Biochemist: What surface does this nanobody cover on the target, a polymerase beta nucleotidyltransferase domain-containing protein?

The target sequence: MELEKLPKSIQDELNIAKEIILTAGAKEIYIFGSIARGDYSDNSDIDLAIIGLEKSKFFHVYGELLEKLRHDIDVIGLDYDNEFSTELKKSGTLIRVA

The starting nanobody: QVQLQESGGGLVQAGGSLRLSCATSTHTFSIRFMAWFRQAPGKEREFVAVLLIRNGITDYANSVKNRFTISRDNAKNTVYLQMNSLKPEDTAVYYCAATQKRISFREEYGYLNWGQGTQVTVSS

Folding the sequences together gives this model.
Amino acid sequence: MELEKLPKSIQDELNIAKEIILTAGAKEIYIFGSIARGDYSDNSDIDLAIIGLEKSKFFHVYGELLEKLRHDIDVIGLDYDNEFSTELKKSGTLIRVA
Amino acid sequence: QVQLQESGGGLVQAGGSLRLSCATSTHTFSIRFMAWFRQAPGKEREFVAVLLIRNGITDYANSVKNRFTISRDNAKNTVYLQMNSLKPEDTAVYYCAATQKRISFREEYGYLNWGQGTQVTVSS
């Protein structure tokens, strides 16, 4: 795990996001996208894939992330059984962070 | 730049159905949210439905719940609004909207790309 080598700004944002998401009941959190590929800067989007967050809580979690984070965040329910999550599991790089 | 084109509007009797289409200039997976809004004469543009593309989650205004369904056809880069059990108060210009950025999805100010609108008229 090379998370400690990420920019401090991204590490701080990940910690805030993890607390919000886990408090809402999620079981697992992964990063994907440019950060997971090692192709990032201080201003990179933070792309998170999660397991175990009930769909009914998704909008509340999304709203808190929008309010509290400075980076653009994408949050994907990996277990929501859709085309994007299927493709992400098949060919994406996922790094577990919680 | 995402370009949007609505189609499928028209005149329909109350109780009838209509399907609106919104074609996009780009693959829908590059879009975060796609939504339908509507504007009746003399009223503000109001939220109708949204599809969170990457999550497959939808949300609806209370006035259209269980009557309208938003969906997509990824192969054609198209999002649809199936409108059933139409009422005269559904008469409006319907607009398709999209954003590639994370935003508040119920508010029109969060959408950066808009179609030109398609008229839906429901007669009694």
């Amino acid at each position: 795990m090379e998370l400690e080598k990420l920019p401090k700004s991204i590490q701080d944002e990940l910690n805030i996001a993890k607390e919000i998401i886990l408090t809402a009941g999620a079981k697992e959190i992964y990063i994907f996208g440019s950060i997971a590929r090692g192709d990032y800067s201080d201003n990179s989007d933070i792309d998170l894939a999660i397991i175990g967050l009930e769909k009914s809580k998704f909008f509340h979690v999304y709203g808190e992330l929008l309010e509290k984070l400075r980076h653009d965040i994408d949050v994907i329910g990996l277990d929501y059984d859709n085309e994007f999550s299927t493709e992400l599991k098949k060919s994406g790089t996922l790094i577990r962070v919680a | 730049q995402v370009q949007l084109q609505e189609s499928g509007g028209g005149l329909v009797q109350a109780g009838g159905s209509l399907r609106l289409s919104c074609a996009t200039s780009t693959h829908t997976f590059s879009i975060r949210f796609m939504a339908w809004f509507r504007q009746a004469p003399g009223k503000e543009r109001e939220f109708v439905a949204v599809l969170l593309i990457r999550n497959g989650i939808t949300d609806y205004a209370n006035s259209v719940k269980n009557r309208f369904t938003i969906s997509r056809d990824n192969a054609k880069n198209t999002v649809y609004l199936q409108m059933n059990s139409l009422k005269p108060e559904d008469t409006a210009v319907y607009y398709c909207a999209a954003t590639q950025k994370r935003i508040s999805f119920r508010e029109e100010y969060g959408y950066l790309n808009w179609g030109q609108g398609t008229q839906v008229t429901v007669s009694s």

Structural biologist: It covers an aromatic helix face carrying the target's Phe58, Phe59 and Tyr62, the neighbouring strand from Ile73 to Gly77, and a patch around Glu83 and Phe84. Numbering is sequential along each chain, with no antibody scheme. All structures and binding changes here are computed, not measured at the bench.

Biochemist: Each trial alters the template, the best binder so far. Is predicted binding up, down or flat after Leu52Ile + Lys101Tyr?

Structural biologist: Down. In the binder's CDR2, Ile52 rests against the target's Phe58 and Phe59 as leucine does. In CDR3, Lys101 grazes the target's Asp72, while tyrosine finds no lasting partner. Losing a positive charge near that acid may matter, but neither substitution is isolated.

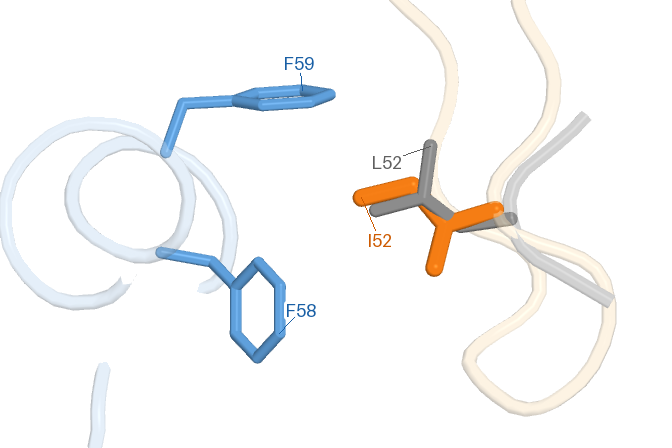
Leu52Ile beside the target's Phe58 and Phe59, with the old side chain gray, the new one orange and target residues blue. The close-ups each come from a single predicted structure, whose polar contacts are dashed; the discussion ignores those that don't recur across predictions.

Biochemist: Can you tell me whether Ile57Leu + Ile103Ser improves or worsens binding?

Structural biologist: It improves predicted binding, and the pair enters the template. The binder's Leu57 keeps isoleucine's packing on the target's Phe58, Phe59 and Tyr80 and also reaches Lys55, perhaps because it branches farther out. The binder's residue 103 bonds to the target's Tyr62 through its backbone either way.

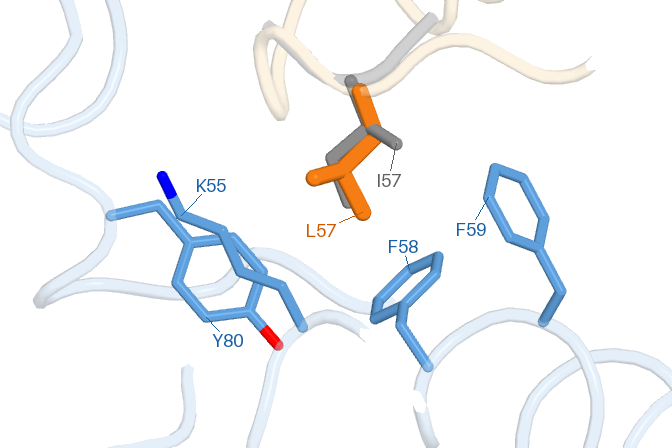
Ile57Leu among the target's Lys55, Phe58, Phe59 and Tyr80.

Biochemist: Is it true that Asn55Glu would leave binding unaffected?

Structural biologist: No, predicted binding drops sharply. The binder's Asn55, in CDR2, hydrogen-bonds to the backbone of the target's Val75 and Gly77, and through its own backbone to Asn82. Glutamate still packs there but loses all those bonds. An amide both donates and accepts hydrogen bonds, which probably suits this strand edge better than a longer, charged acceptor.

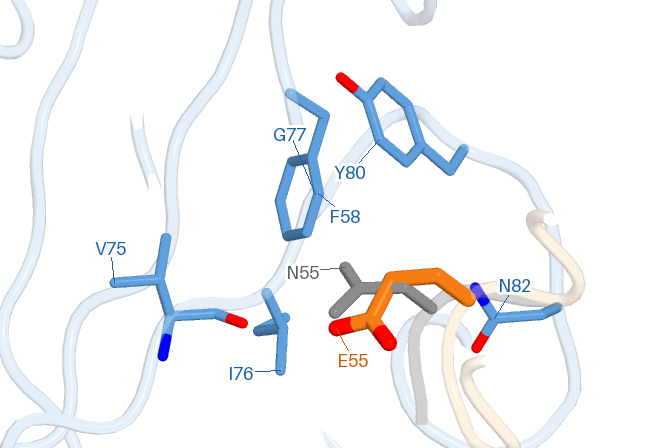
Asn55Glu near the target's Val75, Gly77 and Asn82.

Biochemist: What happens if we go with Arg54Lys + Asn55Lys?

Structural biologist: Predicted binding gets far weaker, with no reliable docked arrangement. In the template, the binder's Arg54 forms a salt bridge with the target's Asp74 and lies against Ile76 and Phe84. Lysine keeps that charge, so charge alone seems insufficient, at least with the neighbouring asparagine gone too.

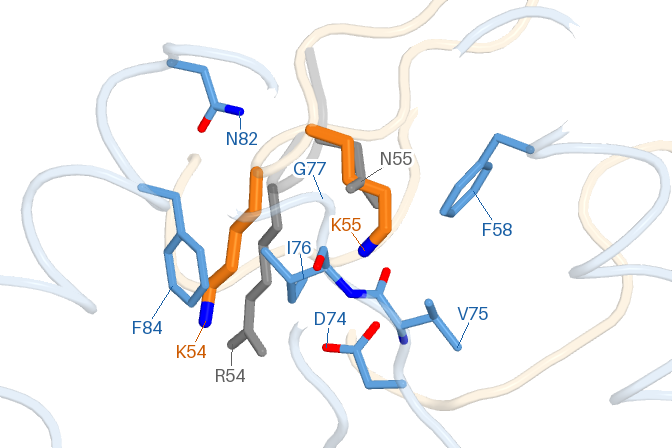
Arg54Lys + Asn55Lys laid onto the template's pose, by the target's Asp74, Val75, Gly77 and Phe84.

Biochemist: Would you expect Leu52Arg + Phe105His to destabilise the complex?

Structural biologist: Yes, it is likely much destabilised, and the binder's placement becomes uncertain. The binder's Leu52 and CDR3 residue Phe105 together cover the target's Phe58, Phe59 and Tyr62. A bulky cation and a smaller polar ring may fit that greasy face poorly.

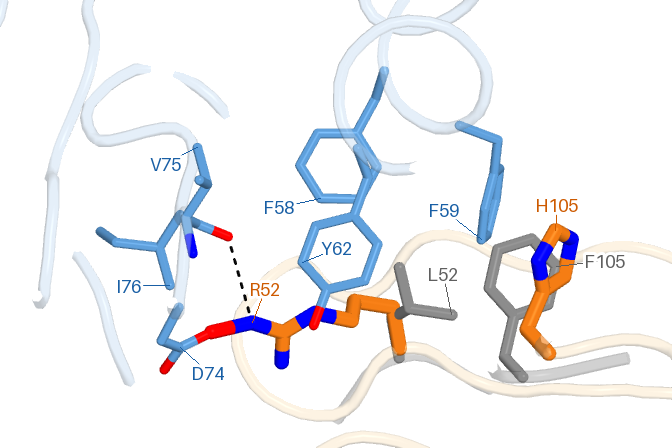
Leu52Arg + Phe105His near the target's Phe58, Phe59 and Tyr62.

Biochemist: Would you expect Asn55Ser + Arg102Leu to help the binder engage?

Structural biologist: No, it should hinder engagement greatly. The binder's Ser55, perhaps too short, misses the target's Val75 and Gly77 backbone. In CDR3, Arg102 lies along the target's Leu66, Asp72 and Ile73, whereas leucine only brushes Leu66. A new salt bridge from the binder's Lys101 to the target's Asp72 apparently cannot compensate.

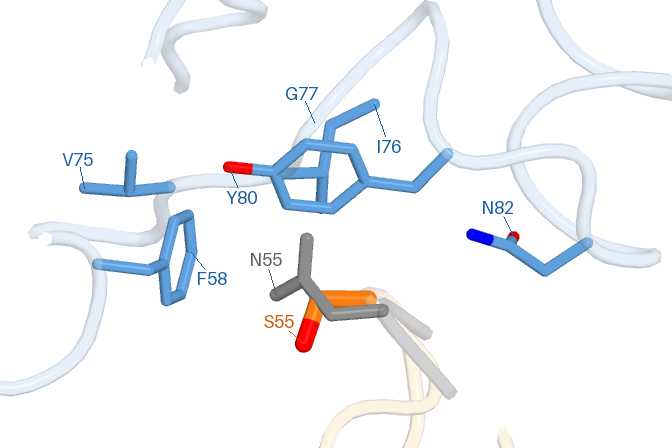
Asn55Ser near the target's Phe58, Val75 and Gly77.

Biochemist: Up, down or flat after Asn55Gln + Glu108Ser?

Structural biologist: Down, in the prediction. The binder's Gln55 retains an amide, keeps the bond to the target's Val75 and adds one to Asp74, but loses Gly77. The extra carbon may put it out of register. The binder's residue 108 has no settled contact in either form.

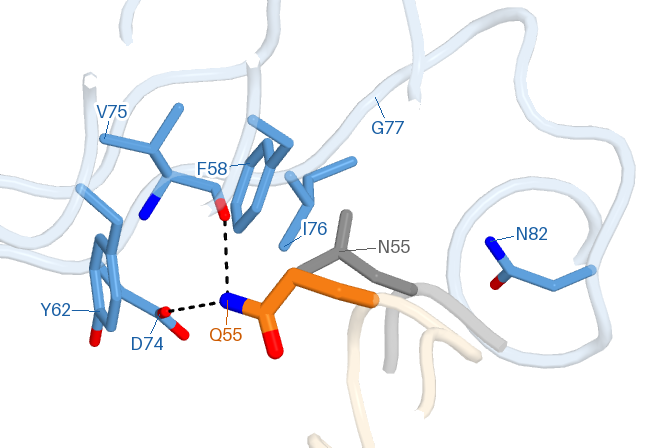
Asn55Gln beside the target's Asp74, Val75 and Gly77.

Biochemist: Does Thr58Ala improve or worsen binding?

Structural biologist: It improves predicted binding and joins the template. The binder's residue 58, in CDR2, only skims the target's Phe59 before and after, so its own contacts don't explain the gain. Elsewhere the binder's Phe105 reaches the target's Leu66, and Ser103 lets go of Tyr62, suggesting a small resettling.

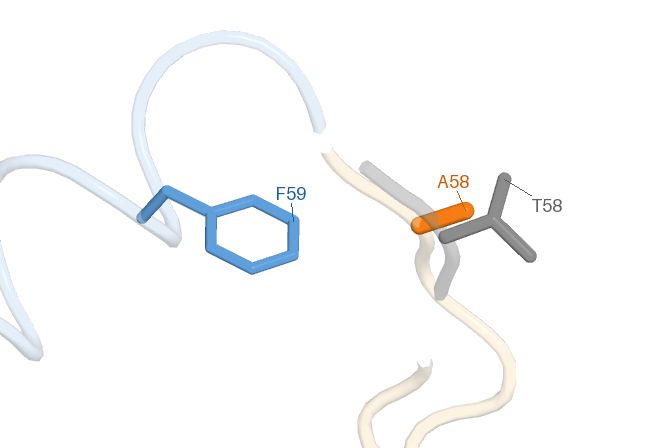
Thr58Ala near the target's Phe59.

Biochemist: Is it true that Arg32His + Asn55Glu would leave binding unaffected?

Structural biologist: No, predicted binding falls steeply. In the binder's CDR1, Arg32 forms a salt bridge with the target's Asp74, which the mostly neutral histidine merely touches. The binder's Glu55 again loses the strand bonds. It is very costly alone, so histidine's share is unclear.

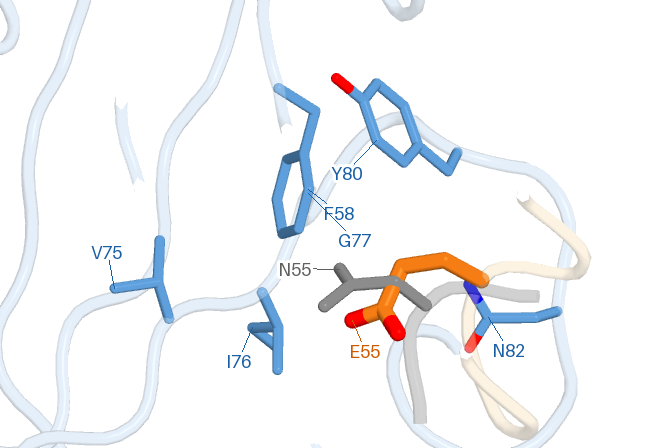
Asn55Glu near the target's Phe58, Val75, Gly77 and Tyr80.

Biochemist: What happens if we go with Leu52Asp?

Structural biologist: Predicted binding is roughly unchanged, and the template stays. The binder's Asp52 keeps contact with the target's Phe59 but leaves Phe58. Meanwhile the binder's Arg102 gains a salt bridge to the target's Asp47, and Asn55 loses its bond to Asn82. These shifts may cancel; either way, a hydrophobe at binder position 52 seems dispensable.

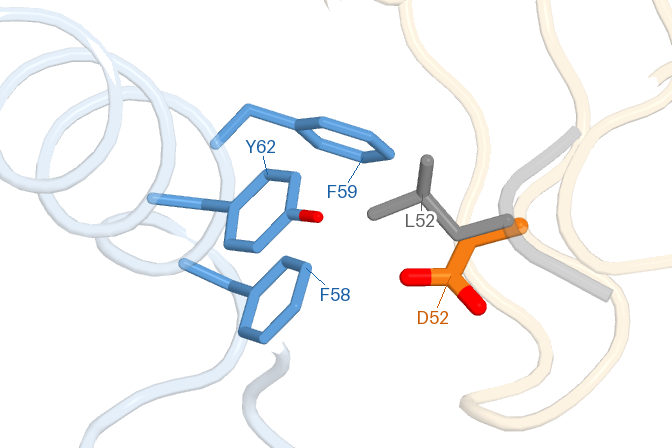
Leu52Asp beside the target's Phe58, Phe59 and Tyr62.

Biochemist: Would you expect Thr28Ile + Arg102Ser to destabilise the complex?

Structural biologist: No, it is likely stabilised, and both enter the template. In the preceding template, the binder's Arg102 pairs with the target's Asp45 and packs on Ile73 and Asp74. Serine instead hydrogen-bonds to the target's Tyr62 and Ile73 backbone, and through its own backbone to Asp72. A small hydroxyl may fit more snugly. The binder's residue 28 makes no persistent contact either way, though an indirect contribution is possible.

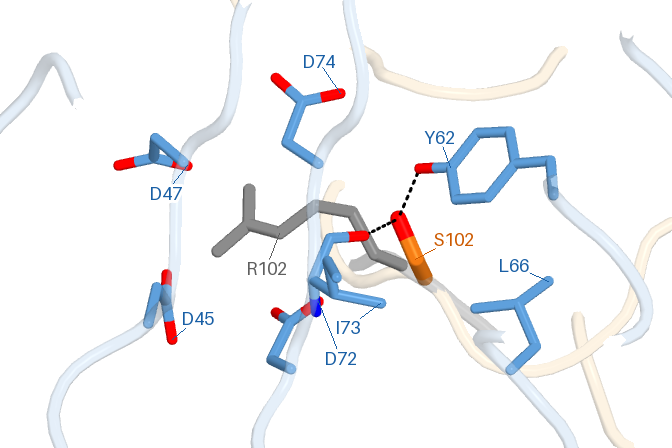
Arg102Ser among the target's Asp45, Tyr62, Asp72 and Ile73.

Biochemist: Would you expect Leu52Phe + Leu57Gln to help engagement?

Structural biologist: No, it should hinder it badly. The binder's Phe52 keeps the target's Phe58 but loses Phe59. The binder's Gln57 abandons the target's Lys55, Phe58 and Phe59, touching only Tyr80 and Asn82. Uncovering those rings is a plausible cost, as is the binder's Ser102 losing the target's Tyr62.

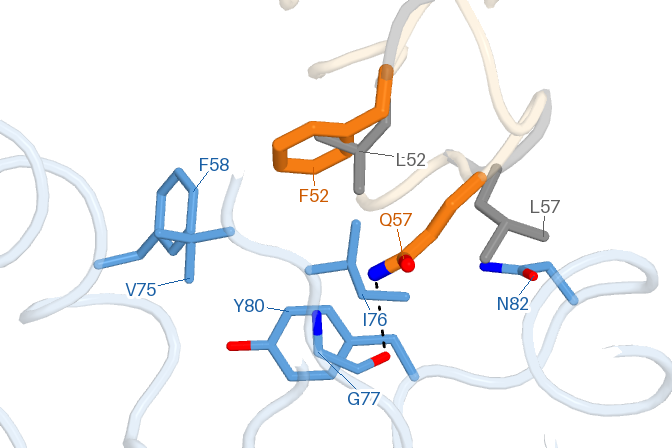
Leu52Phe + Leu57Gln, with the old binder laid onto the new pose, near the target's Phe58, Tyr80 and Asn82.

Biochemist: Up, down or flat after Leu52Pro + Leu57Phe?

Structural biologist: Far down, as modelled. Both new residues touch the same target residues as the leucines, so the contacts don't explain it. Proline might strain CDR2, or phenylalanine might crowd the site.

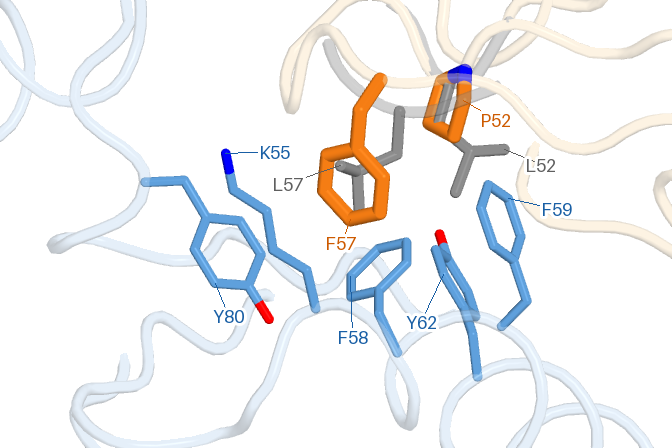
Leu52Pro + Leu57Phe against the target's Lys55, Phe58, Phe59 and Tyr80.

Biochemist: Does Ser102Ala + Phe105Gly improve or worsen binding?

Structural biologist: It greatly worsens predicted binding. Without a hydroxyl, the binder's Ala102 loses the bonds to the target's Tyr62 and Ile73, keeping only its backbone bond to Asp72. The binder's Phe105 spans the target's Phe59, Tyr62, Gly63 and Leu66, and glycine gives all that up. Both losses could matter.

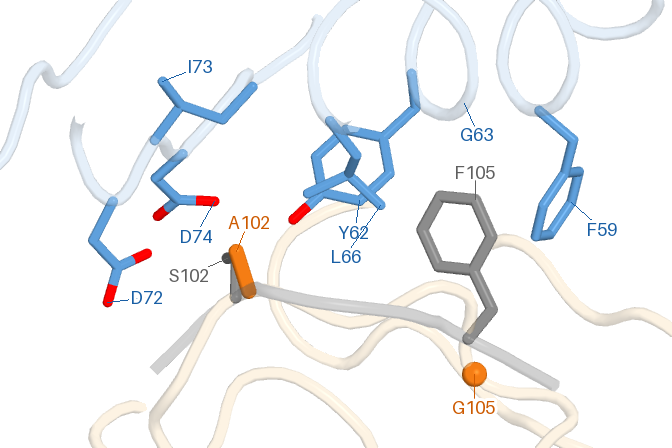
Ser102Ala + Phe105Gly by the target's Phe59, Tyr62, Leu66 and Ile73.

Biochemist: Is it true that Arg54Asn + Asn55Thr would leave binding unaffected?

Structural biologist: No, a large drop is predicted. The binder's Asn54 offers the target's Asp74 a hydrogen bond in place of a salt bridge, and Thr55 misses the strand backbone. The disturbance seems to spread to CDR1: the binder's Phe29 leaves the target's Glu83 and Phe84, and Arg32 loses its bridge to Asp74.

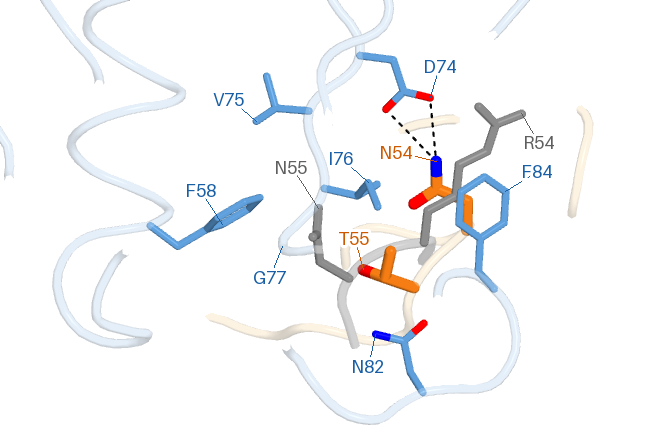
Arg54Asn + Asn55Thr near the target's Asp74, Ile76 and Phe84.

Biochemist: What happens if we go with Asn55Asp + Phe105Trp?

Structural biologist: Predicted binding gets weaker. The binder's Trp105 covers the same helix residues as phenylalanine. Its Asp55 has asparagine's shape but no side-chain donor, and keeps the bond to the target's Gly77 while losing Val75 and Asn82. That makes aspartate the likelier cause, without clearing tryptophan.

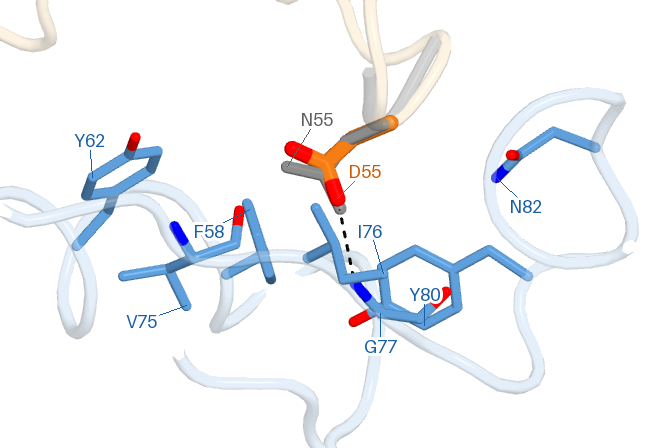
Asn55Asp beside the target's Val75, Gly77 and Asn82.

Biochemist: Would you expect Arg32Trp + Asn55Phe to destabilise the complex?

Structural biologist: Yes, it is likely destabilised severely. In this template the binder's Arg32 bridges the target's Asp45, Asp72 and Asp74; tryptophan gains a hydrogen bond to Tyr62 but cannot balance those charges. The binder's Phe55 lies on the target's Ile76 and Phe84 without bonding to the strand, and the binder's Phe29 again loses its packing.

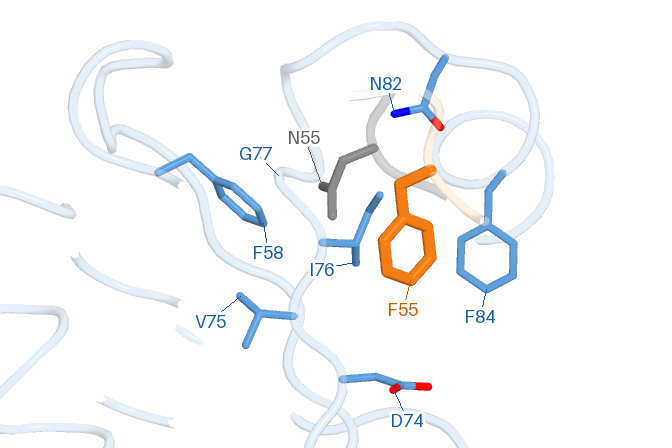
Asn55Phe near the target's Val75, Ile76, Gly77 and Phe84.

Biochemist: Which design comes out best overall?

Structural biologist: The one carrying Thr28Ile + Ile57Leu + Thr58Ala + Arg102Ser + Ile103Ser. It is predicted to bind far better than the start, with a confidently modelled interface.

Its sequence: QVQLQESGGGLVQAGGSLRLSCATSTHIFSIRFMAWFRQAPGKEREFVAVLLIRNGLADYANSVKNRFTISRDNAKNTVYLQMNSLKPEDTAVYYCAATQKSSSFREEYGYLNWGQGTQVTVSS

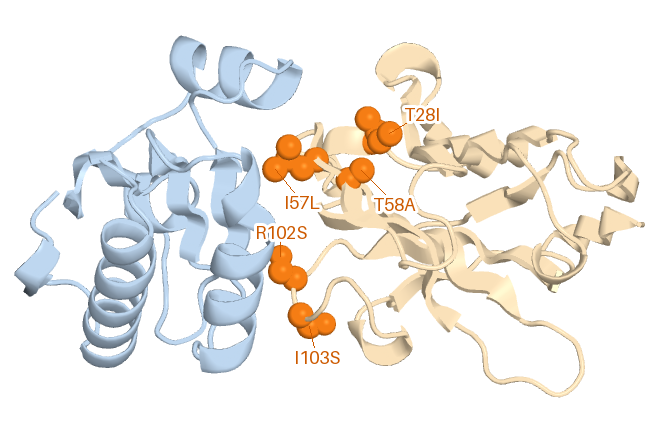
The whole final complex, with the target pale blue, the binder pale orange and the side chains that differ from the start as orange spheres.

Biochemist: So what does this target want from a binder?

Structural biologist: The predictions favor asparagine at binder position 55, bonded to the backbone of the target's Val75 and Gly77. Every variant replacing it fares worse, less severely where one of those bonds survives, though only glutamate is tried alone.

They also favor arginines at binder positions 32 and 54 facing the target's aspartates, and a small hydroxyl at 102 between the target's Tyr62 and Ile73. The binder's Leu57 and Phe105 supply hydrophobic cover for the helix, while its Phe29 rests on the target's Phe84. Much of this rests on paired substitutions, so individual shares remain uncertain.

Binder position 58 prefers alanine to threonine, and 52 tolerates aspartate, although variants with a bulky residue or proline there fare badly. The predictions argue against giving up the strand hydrogen bonds, removing the positive charge beside the target's Asp74, or stripping cover from its aromatic helix.